User: The target is a MerR family DNA-binding transcriptional regulator from Ferrovibrio: MSDNKTYTITDLAHEFKVTPRAIRFYEDKGLLHPSRQGMMRVYAKRDRARLLLILRGKRLGFSLAEIREMIDLYDLGDGRMEQLTLTLKRSRDRLAALETQQQDIEDAITQLKQDVRILDDFLKLNRDRPASQSFKEFVQSRATPEYAAVAE
The starting design is an 83-residue minibinder: MSAKEMYEEALKLLPPSLIEPFLEAVEELREELAEEGKEVFGEPGPMAGVNFAQDVLPILYKKYGPDSEIYITFEAIAKELLA

Here is the predicted structure of the unmutated complex.
């Protein structure tokens, strides 16, 4: 209603943590259409929203062509069924890939937490003088099967 | 206006106390552009001066803030030269 806010390229570069050159690159590719005041670029709220969509799509691994198609659906509301079906398929494939990556990261974090706990416990027990048992022996006495195999 | 012309005009118009922070920002820009395989004054064409100013301003914003004398002064200089 009362919000006719505009943004400079500096405002957007700061907010989204991108270089002005990246923003100008998207303009050169026809993904952004800022207005001008003199030779200075002026970005409206619509341009900020388009930049957000571009950066989100890039983070998700979509090509610039795919990002353009997605932005066109958002801006125009053009719901050609063929384009929507293709976008849905592409989005589902990326989601599945990201869910697999998420699981791999969760597994890695779990293992690293376990490793940290074991190392911390050993160092606490042997703080001042030669250890009463070797680290290898300590791991064997406390380990899951994976650690027991390594200690062998 | 070229990037070099914008740079040289800024050096002429900046108060002496602001020259060092400006030069530090330009050196940081040089490092950023080197990582992209580009040179500070290497862009051709009539928009090169605009693009130079718009490359430097976010660096000044980040290093010194939007209320700093260097940011406000250089922004004003750039707007006047590009009017």
């Amino acid at each position: 209603m009362s919000d006719n806010k505009t943004y400079t390229i500096t405002d957007l570069a700061h907010e989204f943590k991108v270089t002005p050159r990246a923003i100008r690159f998207y303009e050169d590719k026809g993904l952004l259409h800022p207005s001008r005041q003199g030779m200075m670029r002026v970005y409206a709220k619509r341009d900020r929203a388009r930049l957000l969509l571009i950066l989100r799509g890039k983070r998700l691994g979509f090509s610039l062509a795919e990002i353009r198609e997605m932005i066109d659906l958002y801006d125009l509301g053009d719901g050609r069924m063929e384009q929507l079906t293709l976008t849905l398929k592409r989005s589902r494939d990326r989601l599945a890939a990201l869910e697999t990556q998420q699981q791999d990261i969760e597994d890695a974090i779990t293992q690293l937490k376990q490793d940290v706990r074991i190392l911390d416990d050993f160092l606490k027990l042997n703080r001042d003088r030669p250890a009463s048992q070797s680290f290898k022996e300590f791991v064997q006495s406390r380990a899951t099967p994976e650690y027991a195999a390594v200690a062998e | 206006m070229s990037a070099k012309e914008m740079y040289e005009e800024a050096l002429k118009l900046l108060p002496p106390s602001l020259i060092e922070p400006f030069l530090e920002a330009v050196e940081e820009l040089r490092e950023e552009l080197a990582e992209e395989g580009k040179e500070v004054f290497g862009e051709p064409g009539p928009m090169a001066g605009v693009n130079f100013a718009q490359d430097v301003l976010p660096i000044l914003y980040k290093k010194y803030g939007p209320d700093s004398e260097i940011y406000i002064t250089f922004e004003a200089i750039a707007k006047e030269l590009l009017a």
Where do they meet?

Model: The binder's third helix supplies most of the contacts. The target site includes Arg21, Arg24, Arg36 and Arg41, a patch formed by Ile9, Thr10, Ala13, His14 and Pro20, and the neighbours Met39 and Met40. All structures and outcomes here are computed predictions, not measurements.

User: Binder Pro46, in a loop, only grazes target Met39. What would you anticipate from glutamate in its place?

Model: Essentially no change in predicted binding. Glutamate is just as peripheral, so the starting sequence remains the working design.

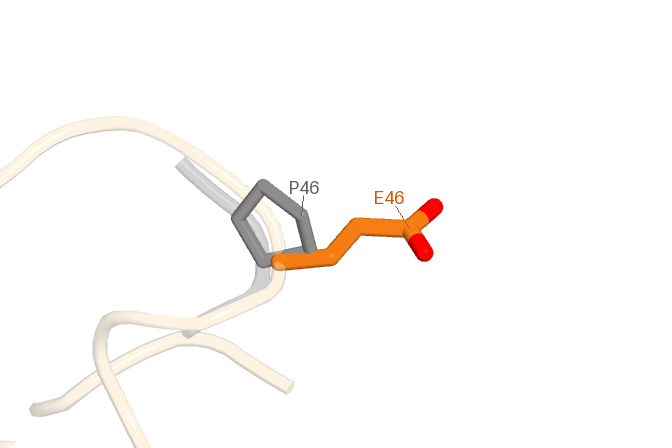
Glutamate (orange) in place of binder Pro46 (gray), with no target residue, otherwise blue, close enough to draw. Dashes in these pictures mark polar contacts in a single prediction; some don't hold up in repeat predictions, and the text doesn't count them.

User: Binder Asn51 lies against target Arg24 and hydrogen-bonds to it and Arg41. Weaker or stronger with glutamate in its place?

Model: Far weaker, by prediction, so Asn51 stays. This candidate has no reliable bound arrangement. An acid beside arginines looks attractive, and the contacts don't explain the loss.

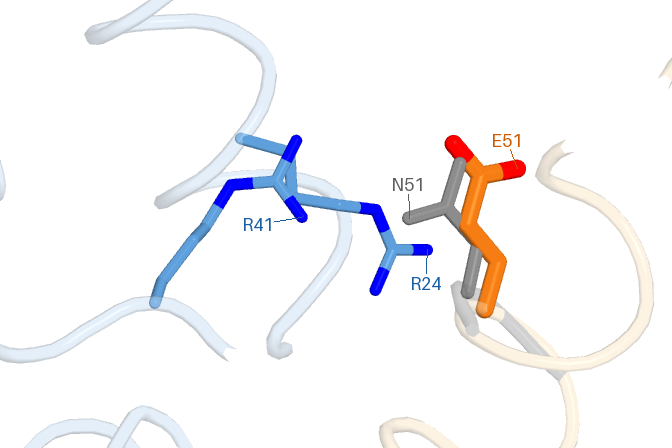
Glutamate in place of binder Asn51, with target Arg24 and Arg41.

User: Binder Pro58, in the third helix, rests on target Thr10 and Pro20. Does phenylalanine in its place lose or gain affinity?

Model: It gains predicted affinity and enters the working design. The ring keeps both contacts and adds target Ala13 and His14, probably covering the patch more fully, though binder Glu36 stops packing against target Arg21.

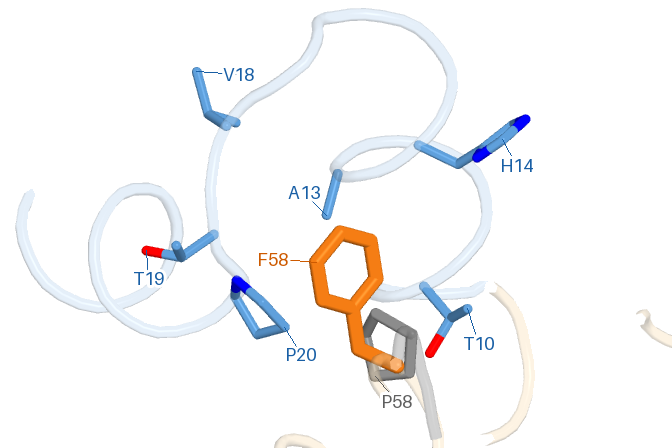
Phenylalanine in place of binder Pro58, with target Thr10, Ala13, His14 and Pro20.

User: Binder Gln54 touches target Ile9 and hydrogen-bonds to Arg41. Is binding worse with tryptophan in its place?

Model: Yes, it is predicted to be far worse, and the mutation is dropped. No dependable complex emerges, perhaps because the bulky ring cannot fit where glutamine does.

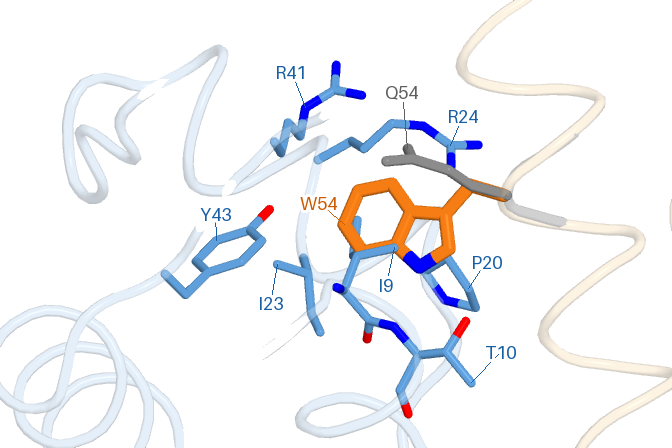
Tryptophan in place of binder Gln54, overlaid on the earlier pose, with target Ile9, Arg24 and Arg41.

User: Binder Tyr61 leans on target Thr10 and His14. Would arginine in its place leave binding unaffected?

Model: No, modelled binding drops, so Tyr61 stays. Arginine keeps His14 and forms a salt bridge with target Asp11, but binder Phe58 shifts from target Thr10 and His14 toward Thr19, and binder Asp55 loses its bridge to target Arg21. The new pairing apparently cannot repay that disruption.

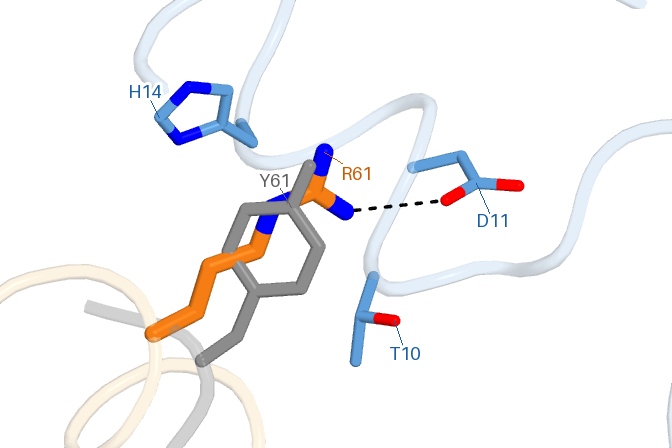
Arginine in place of binder Tyr61, with target Thr10, Asp11 and His14.

User: Binder Asp55 forms salt bridges with target Arg21 and Arg24. What would you expect from leucine in its place?

Model: A large predicted decline, so Asp55 is retained. The binder finds no convincing placement, plausibly because leucine leaves those arginines without their shared charge partner.

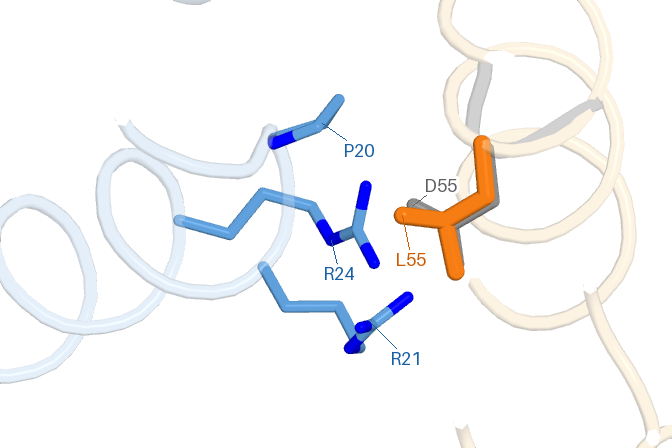
Leucine in place of binder Asp55, overlaid on the earlier pose, with target Pro20, Arg21 and Arg24.

User: Binder Met47, early in the third helix, contacts target Met39. Weaker or stronger with glutamate in its place?

Model: Stronger in the prediction, and it is carried forward. Glutamate still touches Met39 and adds salt bridges to target Arg36 and Arg41, the likely source of the gain. Binder Val50 also reaches target Met40, and binder Asp55 settles against target Arg21.

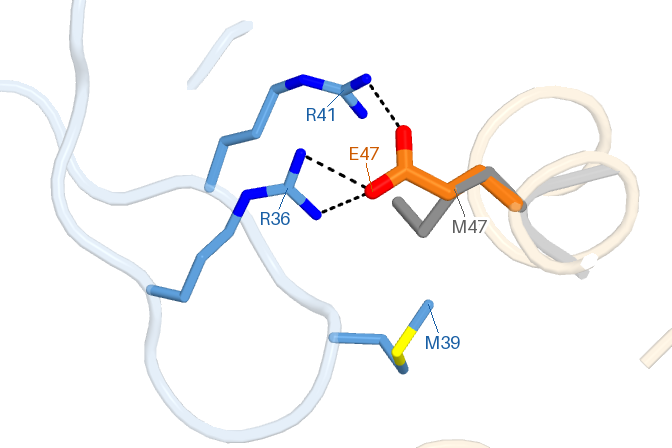
Glutamate in place of binder Met47, with target Arg36, Met39 and Arg41.

User: Binder Phe58 covers target Thr10, Ala13, His14 and Pro20. Is affinity lost or gained with leucine in its place?

Model: Predicted affinity is lost, so phenylalanine stays. Leucine touches the same residues, and binder Glu36 regains packing with target Arg21, so the contacts alone don't explain it. A broad ring may fit more closely.

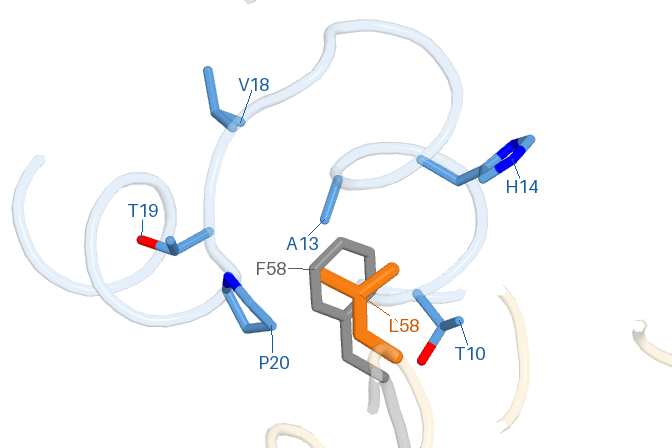
Leucine in place of binder Phe58, with target Thr10, Ala13, His14 and Pro20.

User: Binder Leu33, in the second helix, sits against target Arg21. Does tyrosine in its place make a worse binder?

Model: Yes, computed binding is worse, and Leu33 remains. Tyrosine still meets Arg21, but binder Glu32 loses its bridge to that arginine and positively charged binder Lys38 comes near it. The larger ring may upset the local charge pairing.

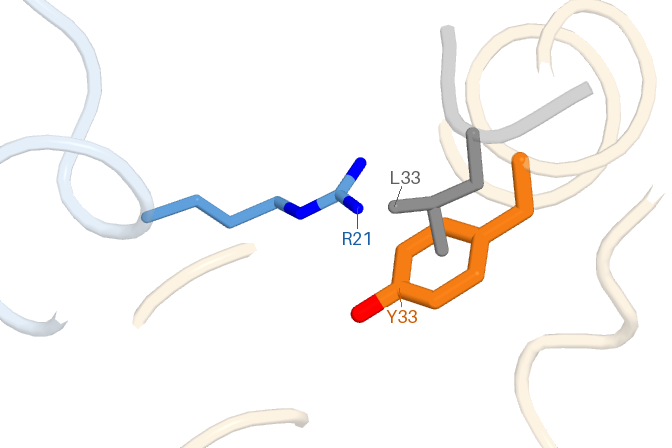
Tyrosine in place of binder Leu33, with target Arg21.

User: Would histidine in place of binder Phe58, on that same target patch around Ala13, leave binding unaffected?

Model: No, binding is expected to drop, so Phe58 is kept. Histidine holds target Ala13 and Pro20 but loses Thr10 and His14, although binder Tyr71 picks up Thr10. A smaller, more polar ring seems to cover the patch less well.

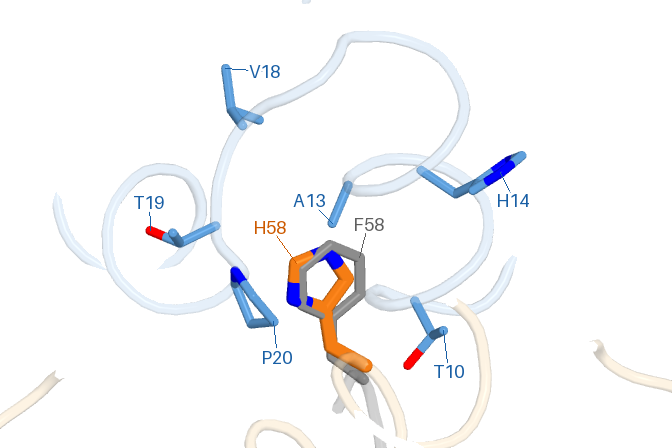
Histidine in place of binder Phe58, with target Thr10, Ala13, His14 and Pro20.

User: Binder Glu32 makes a salt bridge with target Arg21. What do you anticipate with glutamine in its place?

Model: Essentially no predicted change, so Glu32 stays. Glutamine hydrogen-bonds to Arg21, which apparently suffices, even as binder Asp55 loses its packing there.

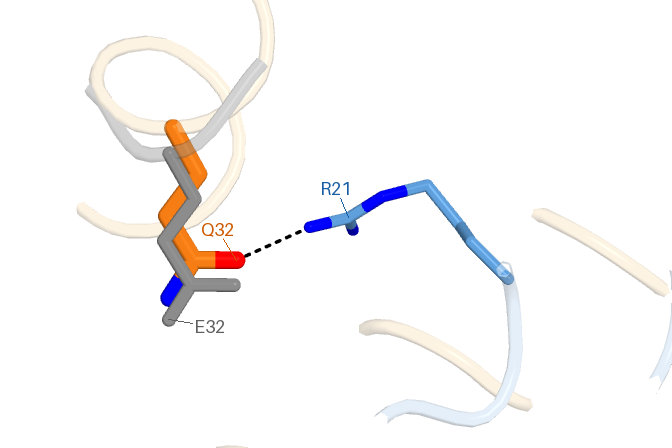
Glutamine in place of binder Glu32, with target Arg21.

User: Weaker or stronger with glutamate in place of binder Gln54, which contacts target Ile9 and Arg41?

Model: Stronger, as modelled, and it joins the working design. Glutamate keeps Ile9 and forms salt bridges with target Arg24 and Arg41, while binder Asp55 loses packing against target Arg21. Unlike tryptophan, it adds complementary charge with little change of shape, which probably explains the benefit.

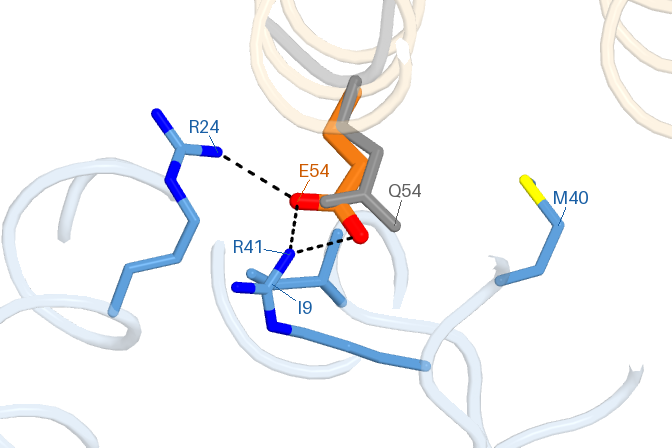
Glutamate in place of binder Gln54, with target Ile9, Arg24 and Arg41.

User: Binder Val50 nestles against target Met39 and Met40. Does isoleucine in its place lose or gain affinity?

Model: Neither, by prediction, so valine remains. Isoleucine touches only Met40, and its extra carbon seems to offer no advantage.

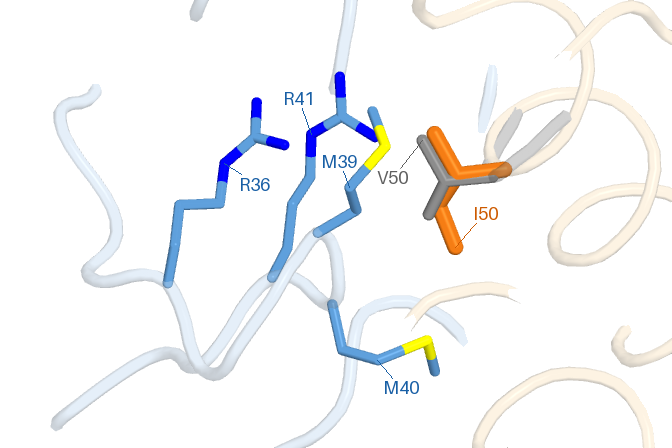
Isoleucine in place of binder Val50, with target Met39 and Met40.

User: Binder Pro15, in a loop, has no lasting contact with the target. Is binding worse with tyrosine in its place?

Model: No, predicted binding is about the same, and the mutation is not kept. Tyrosine also finds no consistent partner. Binder Lys38 approaches target Arg21, here without evident cost.

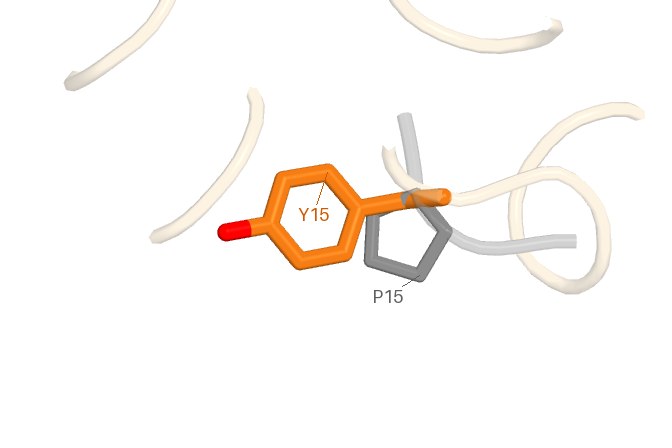
Tyrosine in place of binder Pro15, with no target residue near enough to draw.

User: Binder Ala83, at the chain's end, just brushes target Gly38. Is it true that arginine in its place leaves binding unaffected?

Model: Yes, computed binding is essentially unaffected, so alanine stays. Arginine likewise only skims Gly38, probably too marginally to matter.

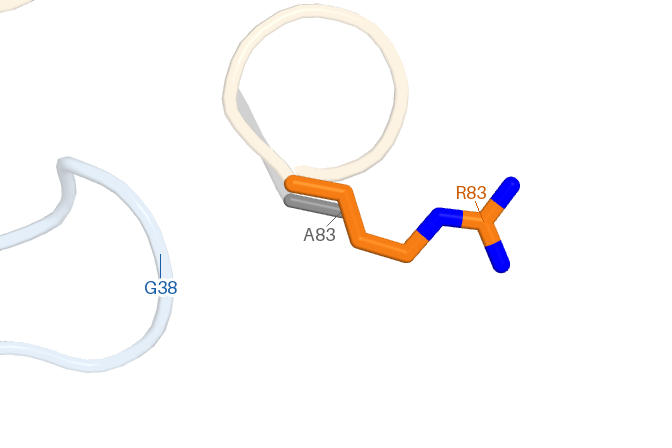
Arginine in place of binder Ala83, with target Gly38.

User: What would you expect from aspartate in place of binder Pro46, which scarcely reaches target Met39?

Model: Essentially no change in modelled binding, so proline remains. Like glutamate, aspartate hardly meets Met39, suggesting that this position contributes little.

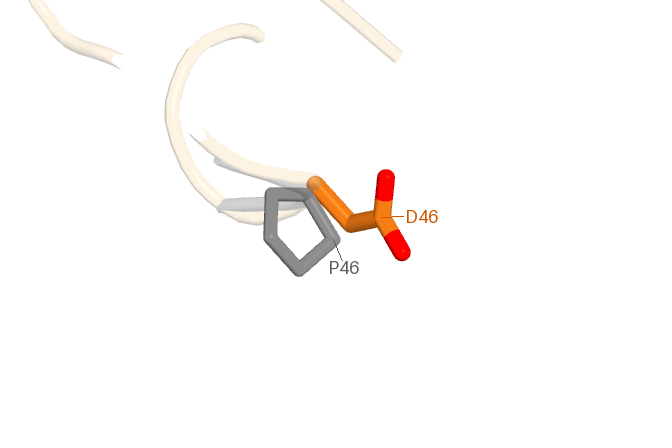
Aspartate in place of binder Pro46, with no target residue close enough to show.

User: Which design is best overall, and what does this target want?

Model: The best has glutamate in place of both Met47 and Gln54, and phenylalanine in place of Pro58. It is predicted to bind far better than the start, with a confidently modelled interface: MSAKEMYEEALKLLPPSLIEPFLEAVEELREELAEEGKEVFGEPGPEAGVNFAEDVLFILYKKYGPDSEIYITFEAIAKELLA

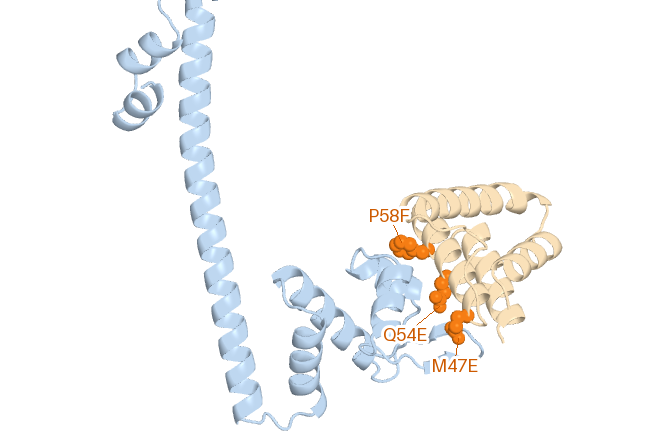
The final complex, with the target pale blue, the binder pale orange and the changed side chains as orange spheres.

The predictions favor an acidic third helix in the binder: Glu47 facing target Arg36 and Arg41, Glu54 facing Arg24 and Arg41, and Asp55 facing Arg21 and Arg24. They also favor aromatic binder residues, Phe58 and Tyr61, over target Thr10 and His14. Binder position 50 accepts valine or isoleucine by the target's methionines, and position 32 accepts glutamate or glutamine.

Acid does not suit every position, since neutral Asn51 fares far better than glutamate. The predictions also argue against bulky rings at binder positions 33 and 54, leucine at 55, leucine or histidine in place of Phe58, and arginine at 61. The loop mutations at 15, 46 and 83 make little predicted difference.